User: The target is an acyl-CoA thioesterase from Opitutae.

Target sequence: MISSATSIEVRYAETDMMGIVHHASYLPWLEIARGNLLKERGISYAKLEESGILLPVVEIKMNYRRPATYDDVVTINSLIKERPFAKIRVDYELLKEDQSIASGYSIHAFMNRLGQPIKAPKFLTDKLAKEFE

Starting nanobody, numbered sequentially along the chain: QVQLVQSGGGLVQAGGSLRLSCAASVRISDLFYVGWYRQAPGKQRELVADIIAGYDTDYADSGKGRFTISRDNAKNTVYLQMNRLKPEDTAVYYCHALRLRRARKEAWGQGTQVTVSS

Modelled complex:
């Protein structure tokens, strides 16, 4: 299985007047973490796009348990537990000072530039194959 | 290093129940991933059930509705409760864990035999 950790420092613009992170601000952080997860395995969104492959989100779920505030450092653990076929599922845990503050998942479909569903490309599955043995 | 010690397997008649245990050498609240897998003779190892971030449980179709994954933080143990067992559930069962906090550690339990007689 494939895992990564990404640290984000909470910015003032991501918080409300009380200094509490708005729930929508978590989604860009997941995008960063997902990008790092793939890049660490030699897979970048830029290379996917050059190959005519889009990876849009088709489902996302978040559970928020504790707030994050300005100047917090949030660590995002991400995991791909299953070999991709037509979709990739990424699971997340968000931590502040070793305490879980949020968790969830996102599901992404492989699509061509015409918006038609495709299977995971062979170069991607080949790069990842040893991680799921 | 994470160590996982399994117990609770054995022989049971069809329709019976077993609870498998997986005791961890680290706090199970620190584990990002814990899963139960099984391997029948001549077959590939397959996922049975897992917990991610202590929150998101998932079950393979073969055991959905009959199997329950749970954890007890006080005992540092993860369980697989298996009800209404069938001969097809006969396999070696393994627990698997991943911790990412402080340092990435991944471990497998030693395996425990479950045999379901008809």
């Amino acid at each position: 299985m494939i895992s990564s950790a990404t640290s984000i420092e909470v910015r003032y613009a991501e918080t409300d007047m009380m200094g509490i992170v708005h729930h929508a601000s978590y989604l860009p952080w997941l995008e960063i973490a997902r990008g790092n997860l793939l890049k660490e395995r030699g897979i970048s969104y830029a290379k996917l796009e050059e190959s005519g492959i889009l990876l849009p989100v088709v489902e996302i779920k978040m559970n928020y348990r504790r707030p994050a505030t300005y100047d917090d450092v949030v660590t995002i653990n991400s995991l791909i537990k299953e070999r991709p076929f037509a979709k990739i599922r990424v699971d997340y845990e968000l931590l502040k000072e070793d305490q879980s503050i949020a968790s969830g998942y996102s599901i992404h479909a492989f699509m061509n530039r015409l918006g038609q569903p495709i299977k995971a490309p062979k170069f991607l599955t080949d790069k990842l194959a040893k991680e799921f043995e | 290093q994470v160590q996982l010690v399994q117990s609770g397997g054995g022989l049971v008649q069809a329709g019976g129940s077993l609870r498998l245990s997986c005791a961890a050498s680290v706090r199970i609240s620190d584990l990002f991933y814990v899963g139960w897998y099984r391997q029948a003779p001549g077959k590939q190892r397959e996922l049975v059930a897992d917990i991610i971030a202590g929150y998101d449980t998932d079950y393979a179709d073969s055991g959905k509705g009959r199997f329950t994954i749970s954890r007890d933080n006080a005992k540092n143990t993860v369980y697989l409760q298996m009800n209404r067992l069938k001969p097809e559930d006969t396999a070696v069962y393994y627990c698997h864990a991943l911790r990412l906090r402080r340092a990435r550690k991944e471990a497998w339990g030693q395996g425990t035999q479950v045999t379901v007689s008809s």

Expert: All structures and outcomes here are model predictions, and none has been checked by experiment.

User: Does R101S, in the binder's CDR3, make a better or a worse binder?

Expert: A worse one, by prediction. It trades a long, positive side chain for a small hydroxyl, but neither version settles into a reliable pose, so contacts cannot explain the loss.

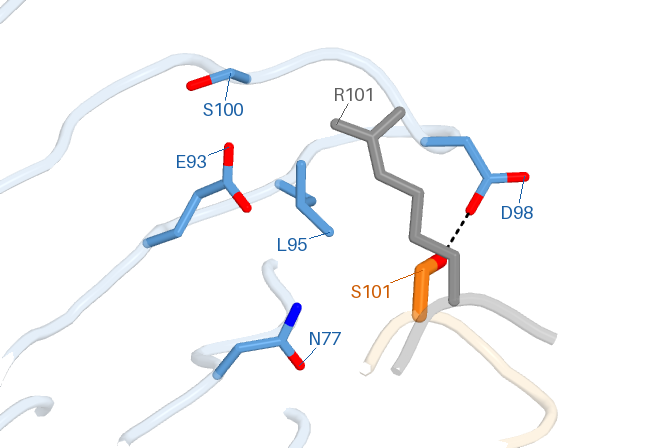
R101S near target Glu93, Leu95 and Asp98, with the old side chain gray, the new one orange and target residues blue. These views use one predicted model apiece and draw its polar contacts as dashes; a bond that most other predictions lack is treated as absent in the text.

User: Is binding gained or reduced with A53S+R104V?

Expert: Reduced, in the model. CDR2 gains a hydroxyl and CDR3 loses a charge. The pose stays uncertain, and neither mutation can be blamed individually.

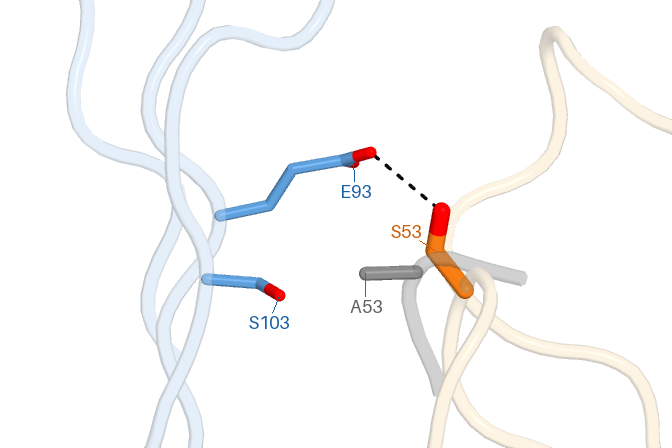
A53S with target Glu93 and Ser103.

User: Does F32L improve or worsen binding?

Expert: It is predicted to worsen it. Leucine keeps this CDR1 position hydrophobic but removes the flat ring. There are no dependable contacts to compare.

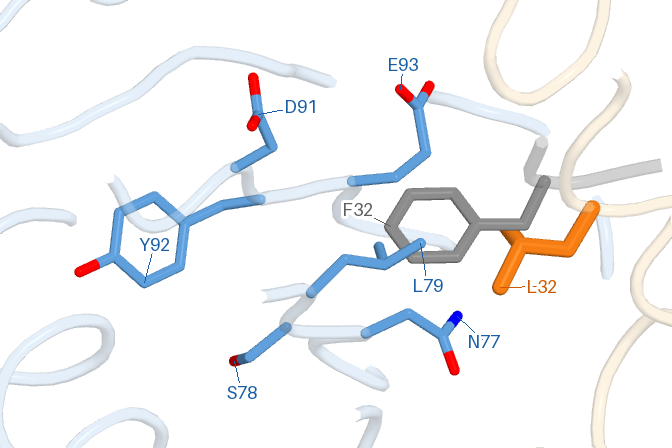
F32L with target Asn77, Leu79, Asp91 and Glu93.

User: Quick check on E106G: gain, loss or wash?

Expert: A computed loss. Glycine removes a negative charge from CDR3 and frees its backbone, but the binder's placement remains unclear.

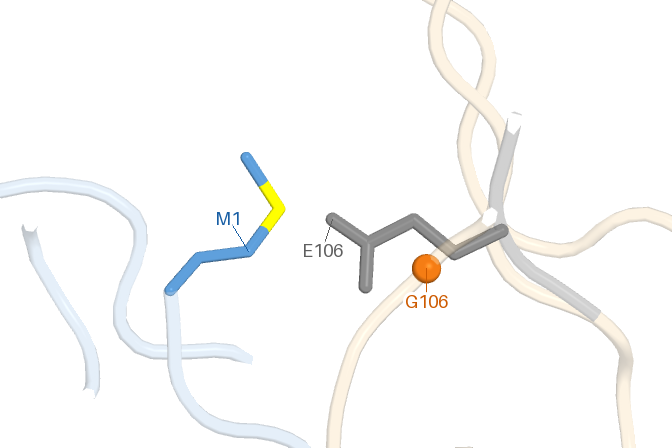
E106G with target Met1.

User: Is the binder better or worse with Y55N+L98H?

Expert: Worse, the model says. A CDR2 ring and a CDR3 leucine both give way to more polar groups, again without a trustworthy pose to interpret.

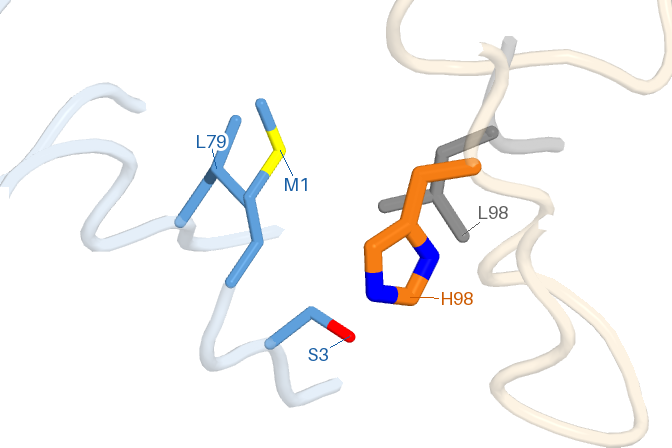
L98H with target Met1, Ser3 and Leu79.

User: Does R104G gain or reduce binding?

Expert: Predicted binding is reduced. This CDR3 position loses its whole side chain, and the pose is still unresolved. The starting sequence remains the working design.

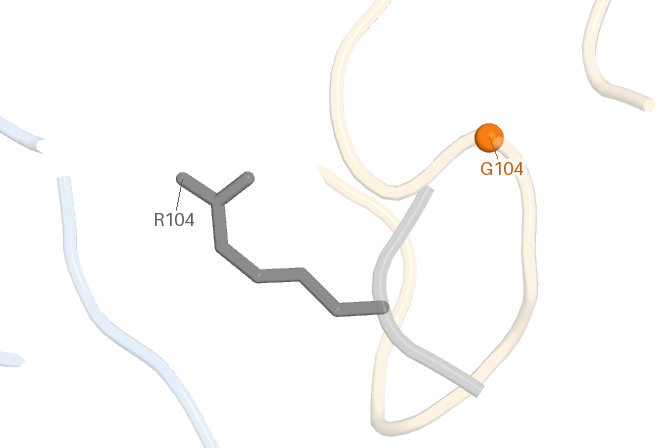
R104G, with the old binder laid onto the new pose and no target residue close enough to draw.

User: Can you tell me whether L100M improves or worsens binding?

Expert: It greatly improves predicted binding. A well-defined pose emerges, with the binder's Met100, in CDR3, lying against target strand residues Ser3, Ser4 and Asn77. Unbranched, flexible methionine may follow this surface more easily than forked leucine. This becomes the working design.

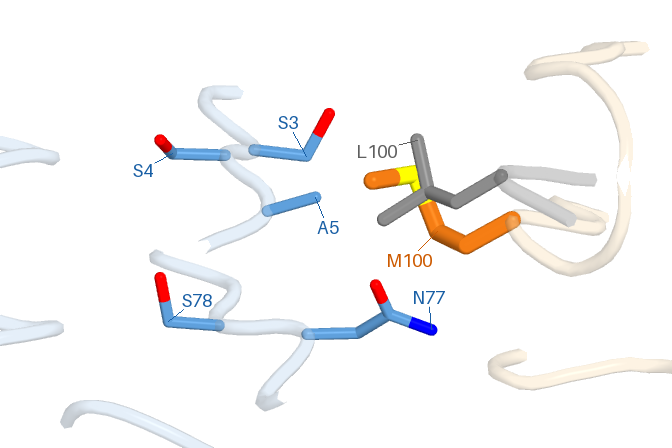
L100M with target Ser3, Ser4, Ala5 and Asn77.

User: R104H: gain, loss or wash?

Expert: A large predicted loss. The binder's Arg104 hydrogen-bonds to target Ser3, and with histidine the whole pose becomes unreliable. The shorter side chain plausibly cannot reach that partner.

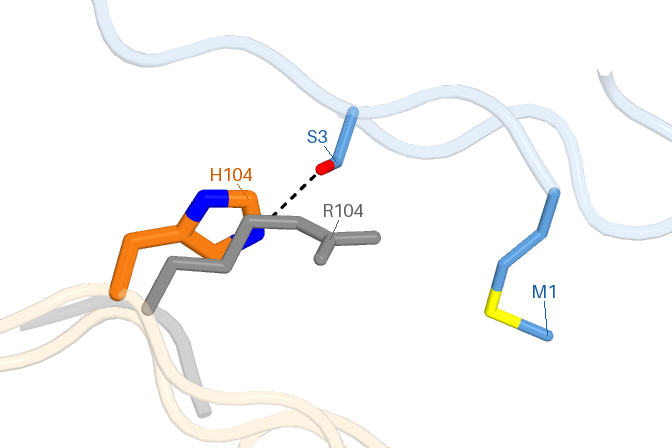
R104H with target Met1 and Ser3.

User: Does A53S alone make a better or a worse binder?

Expert: A better one, in the model, and it is kept. The binder's Ala53 only grazes target Glu93 and Ser103, whereas serine hydrogen-bonds to Glu93. A small donor seems well suited to that carboxylate. Its earlier loss came alongside R104V and before L100M, so it said little about serine itself.

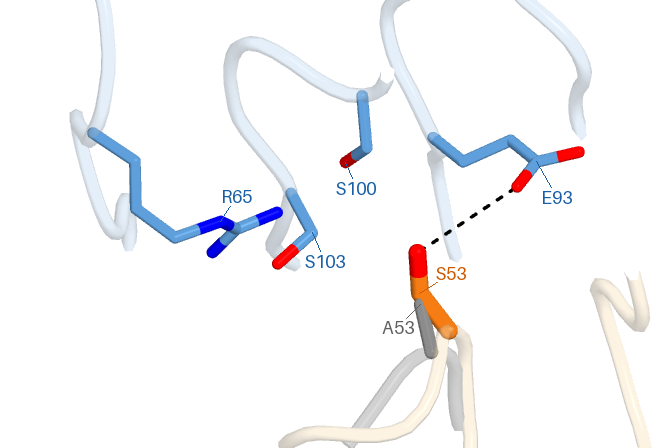
A53S with target Arg65, Glu93, Ser100 and Ser103.

User: Is binding gained or reduced with A103G+K105Q?

Expert: Gained, by prediction, and both mutations join the working design. Neither CDR3 position touches the target consistently, before or after. Elsewhere, binder Arg104 adds a hydrogen bond to the backbone of target Met1, and binder Asp56 exchanges a salt bridge with target Lys61 for a hydrogen bond to target Ser103. The benefit may come from the loop resettling, and the credit cannot be divided.

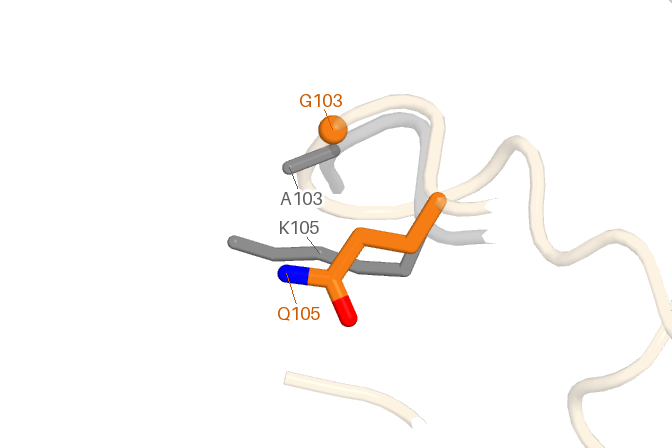
A103G+K105Q, with no target residue close enough to draw.

User: Does R104L improve or worsen binding?

Expert: It sharply worsens modelled binding. Leucine's side chain cannot replace arginine's hydrogen bonds to target Ser3 and the Met1 backbone, and the pose is no longer dependable.

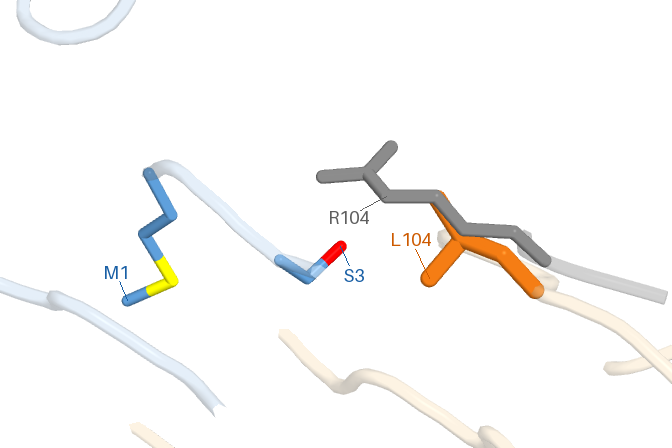
R104L with target Met1 and Ser3.

User: Is Y55G+R104P a gain, a loss or a wash?

Expert: A large computed loss. Glycine gives up the packing of binder Tyr55 against target Arg65. Proline loses both of Arg104's hydrogen bonds and only brushes target Ser3. Binder Arg101 also leaves target Glu93 and Leu95 for a salt bridge with Asp98. The result fits the other losses at position 104, though Y55G may contribute.

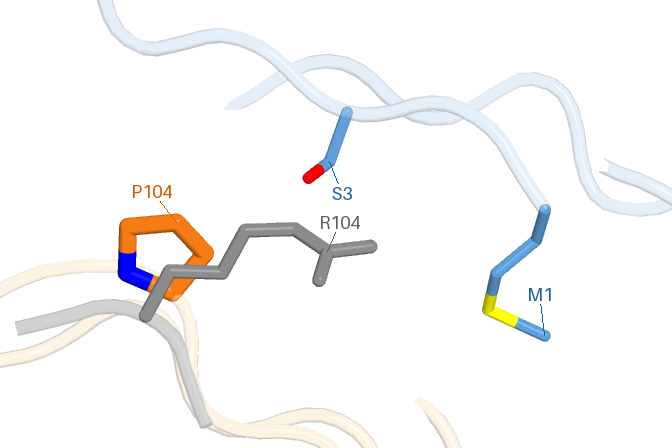
R104P with target Met1 and Ser3.

User: Is the binder better or worse with Y33H?

Expert: Better, by prediction, and it carries forward. In CDR1, Tyr33 rests against target Met1, Leu79 and Lys81, while histidine keeps only Leu79. The binder's framework moves in: Tyr37 packs against target Met1 and hydrogen-bonds to the Lys81 backbone, and Gln44 meets target Arg83. The smaller ring may make room for this, outweighing the contacts that binder Leu98 and Arg104 lose with Met1.

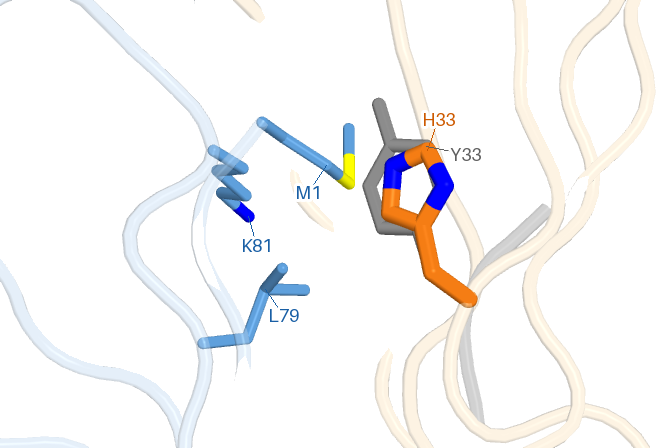
Y33H with target Met1, Leu79 and Lys81.

User: Does F32S+I52L gain or reduce binding?

Expert: Neither; predicted binding is about unchanged, and the working design stays. Binder Phe32 covers target Asn77 to Leu79 and Asp91 to Glu93, whereas serine offers a hydrogen bond to Glu93. In CDR2, Leu52 keeps isoleucine's contact with target Asp91 and adds Ser103 and Gly104. Binder Asp56 gains a salt bridge with target Arg65, while binder Asp58 loses one with Lys81. Gains and losses may cancel, but neither mutation is tested alone.

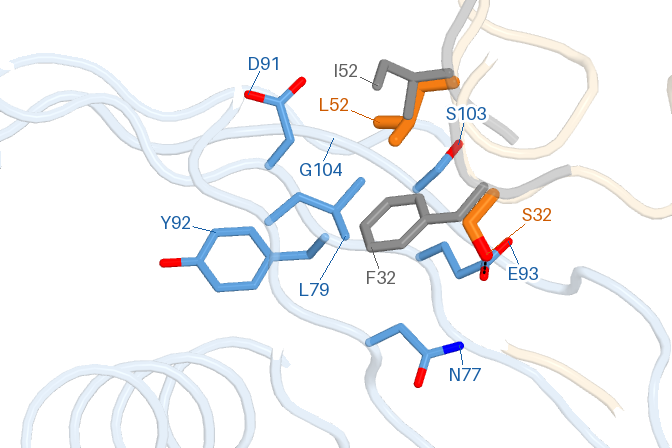
F32S+I52L with target Asn77, Leu79, Asp91, Glu93 and Ser103.

User: Would L98F improve or worsen binding?

Expert: It is expected to worsen it. Binder Leu98 lightly touches target Met1, Ser3 and Leu79, and phenylalanine packs against all three. However, binder His33 loses target Leu79, and binder Tyr37 loses Met1 and the Lys81 backbone. The ring seems to make its contacts at its neighbors' expense.

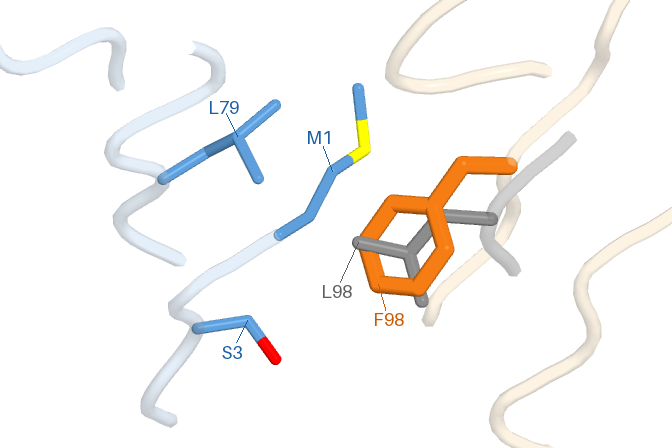
L98F with target Met1, Ser3 and Leu79.

User: And M100F: gain, loss or wash?

Expert: A predicted loss. Phenylalanine touches the same target residues as methionine now does: Ser3, Ser4, Ala5 and Asn77. But binder Arg101 and Arg102 lose their salt bridges to target Glu93 and Asp98, and binder Asp58 ends up near the like-charged target Glu82. The rigid ring may shift CDR3 where methionine adapts.

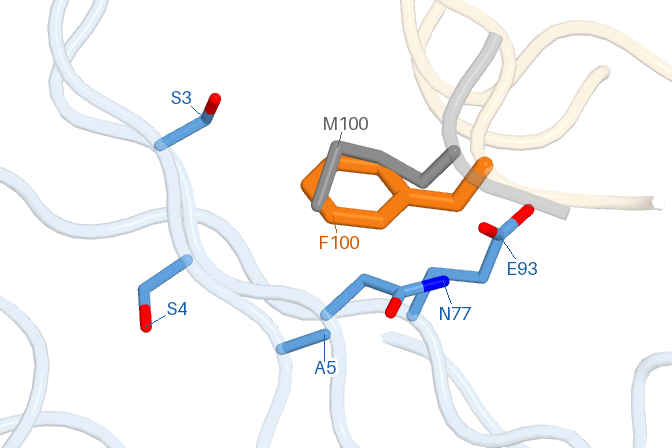
M100F with target Ser3, Ser4, Ala5, Asn77 and Glu93.

User: Does F32Y give a better or a worse binder?

Expert: A much worse one, in the model. Tyrosine keeps most of phenylalanine's packing and adds hydrogen bonds to the backbone of target Asn77, Leu79 and Asp91, so the contacts don't explain the drop. One possibility is that the extra hydroxyl crowds the strands and is costly to bury.

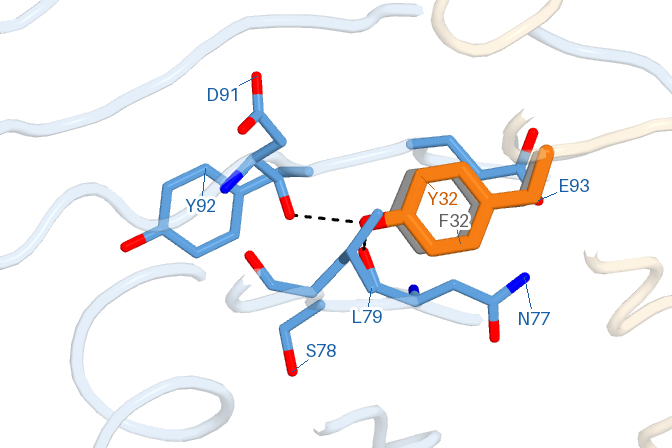
F32Y with target Asn77, Ser78, Leu79, Asp91, Tyr92 and Glu93.

User: Is binding gained or reduced with L98I?

Expert: Reduced, by prediction. Isoleucine packs against target Met1 but gives up leucine's light touches on Ser3 and Leu79, and binder Asp58 again approaches target Glu82. Like phenylalanine, it may nudge the surrounding interface out of place.

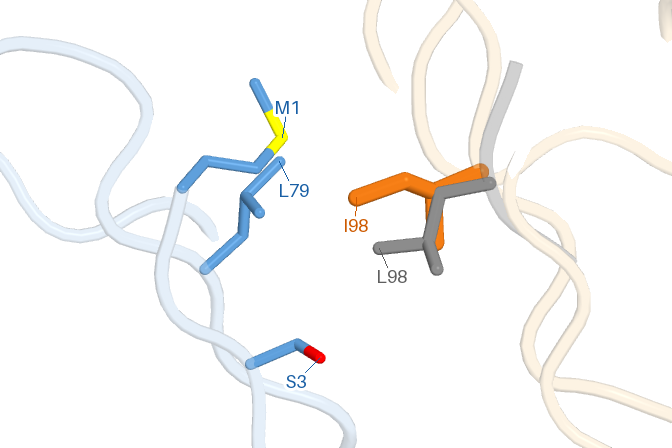
L98I with target Met1, Ser3 and Leu79.

User: Which design comes out best, and what does this target want from a binder?

Expert: The best carries Y33H+A53S+L100M+A103G+K105Q. It is predicted to bind far better than the start, with a confidently modelled interface.

Final sequence: QVQLVQSGGGLVQAGGSLRLSCAASVRISDLFHVGWYRQAPGKQRELVADIISGYDTDYADSGKGRFTISRDNAKNTVYLQMNRLKPEDTAVYYCHALRMRRGRQEAWGQGTQVTVSS

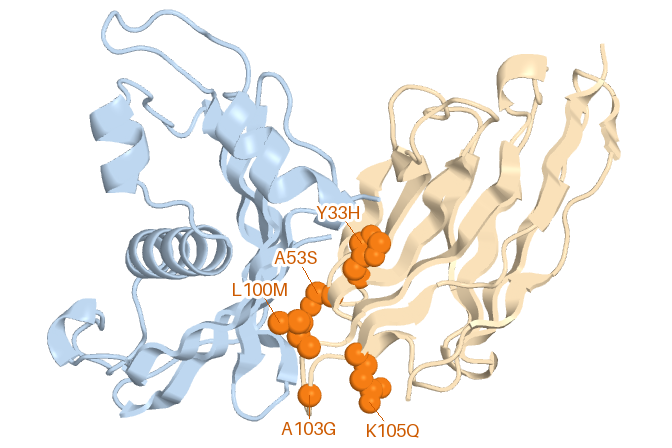
The final complex, with the target pale blue, the binder pale orange and side chains that differ from the start as orange spheres.

The predictions favor a binder that lies across the target's strands, with flexible methionine at binder position 100 against target Ser3 to Ala5 and Asn77, and arginine at 104 reaching target Ser3. Binder Phe32 covers the neighboring strand surface, though serine is tolerated there together with Leu52. Histidine is preferred to tyrosine at binder position 33, a small hydrogen-bond donor at 53 suits target Glu93 and Ser100, and Gly103 and Gln105 help as a pair.

Complementary charges surround these contacts. Binder Arg101 and Arg102 pair with target Glu93 and Asp98, and binder Asp50 and Asp58 meet target Lys81, with Asp58 also reaching Arg89. Of these, only Arg101 is mutated, and only before a pose emerges.

The predictions argue against replacing the binder's Arg104, putting tyrosine at 32, phenylalanine at 98 or 100, or isoleucine at 98. On this surface, extra contacts at one residue can come with a weaker interface overall.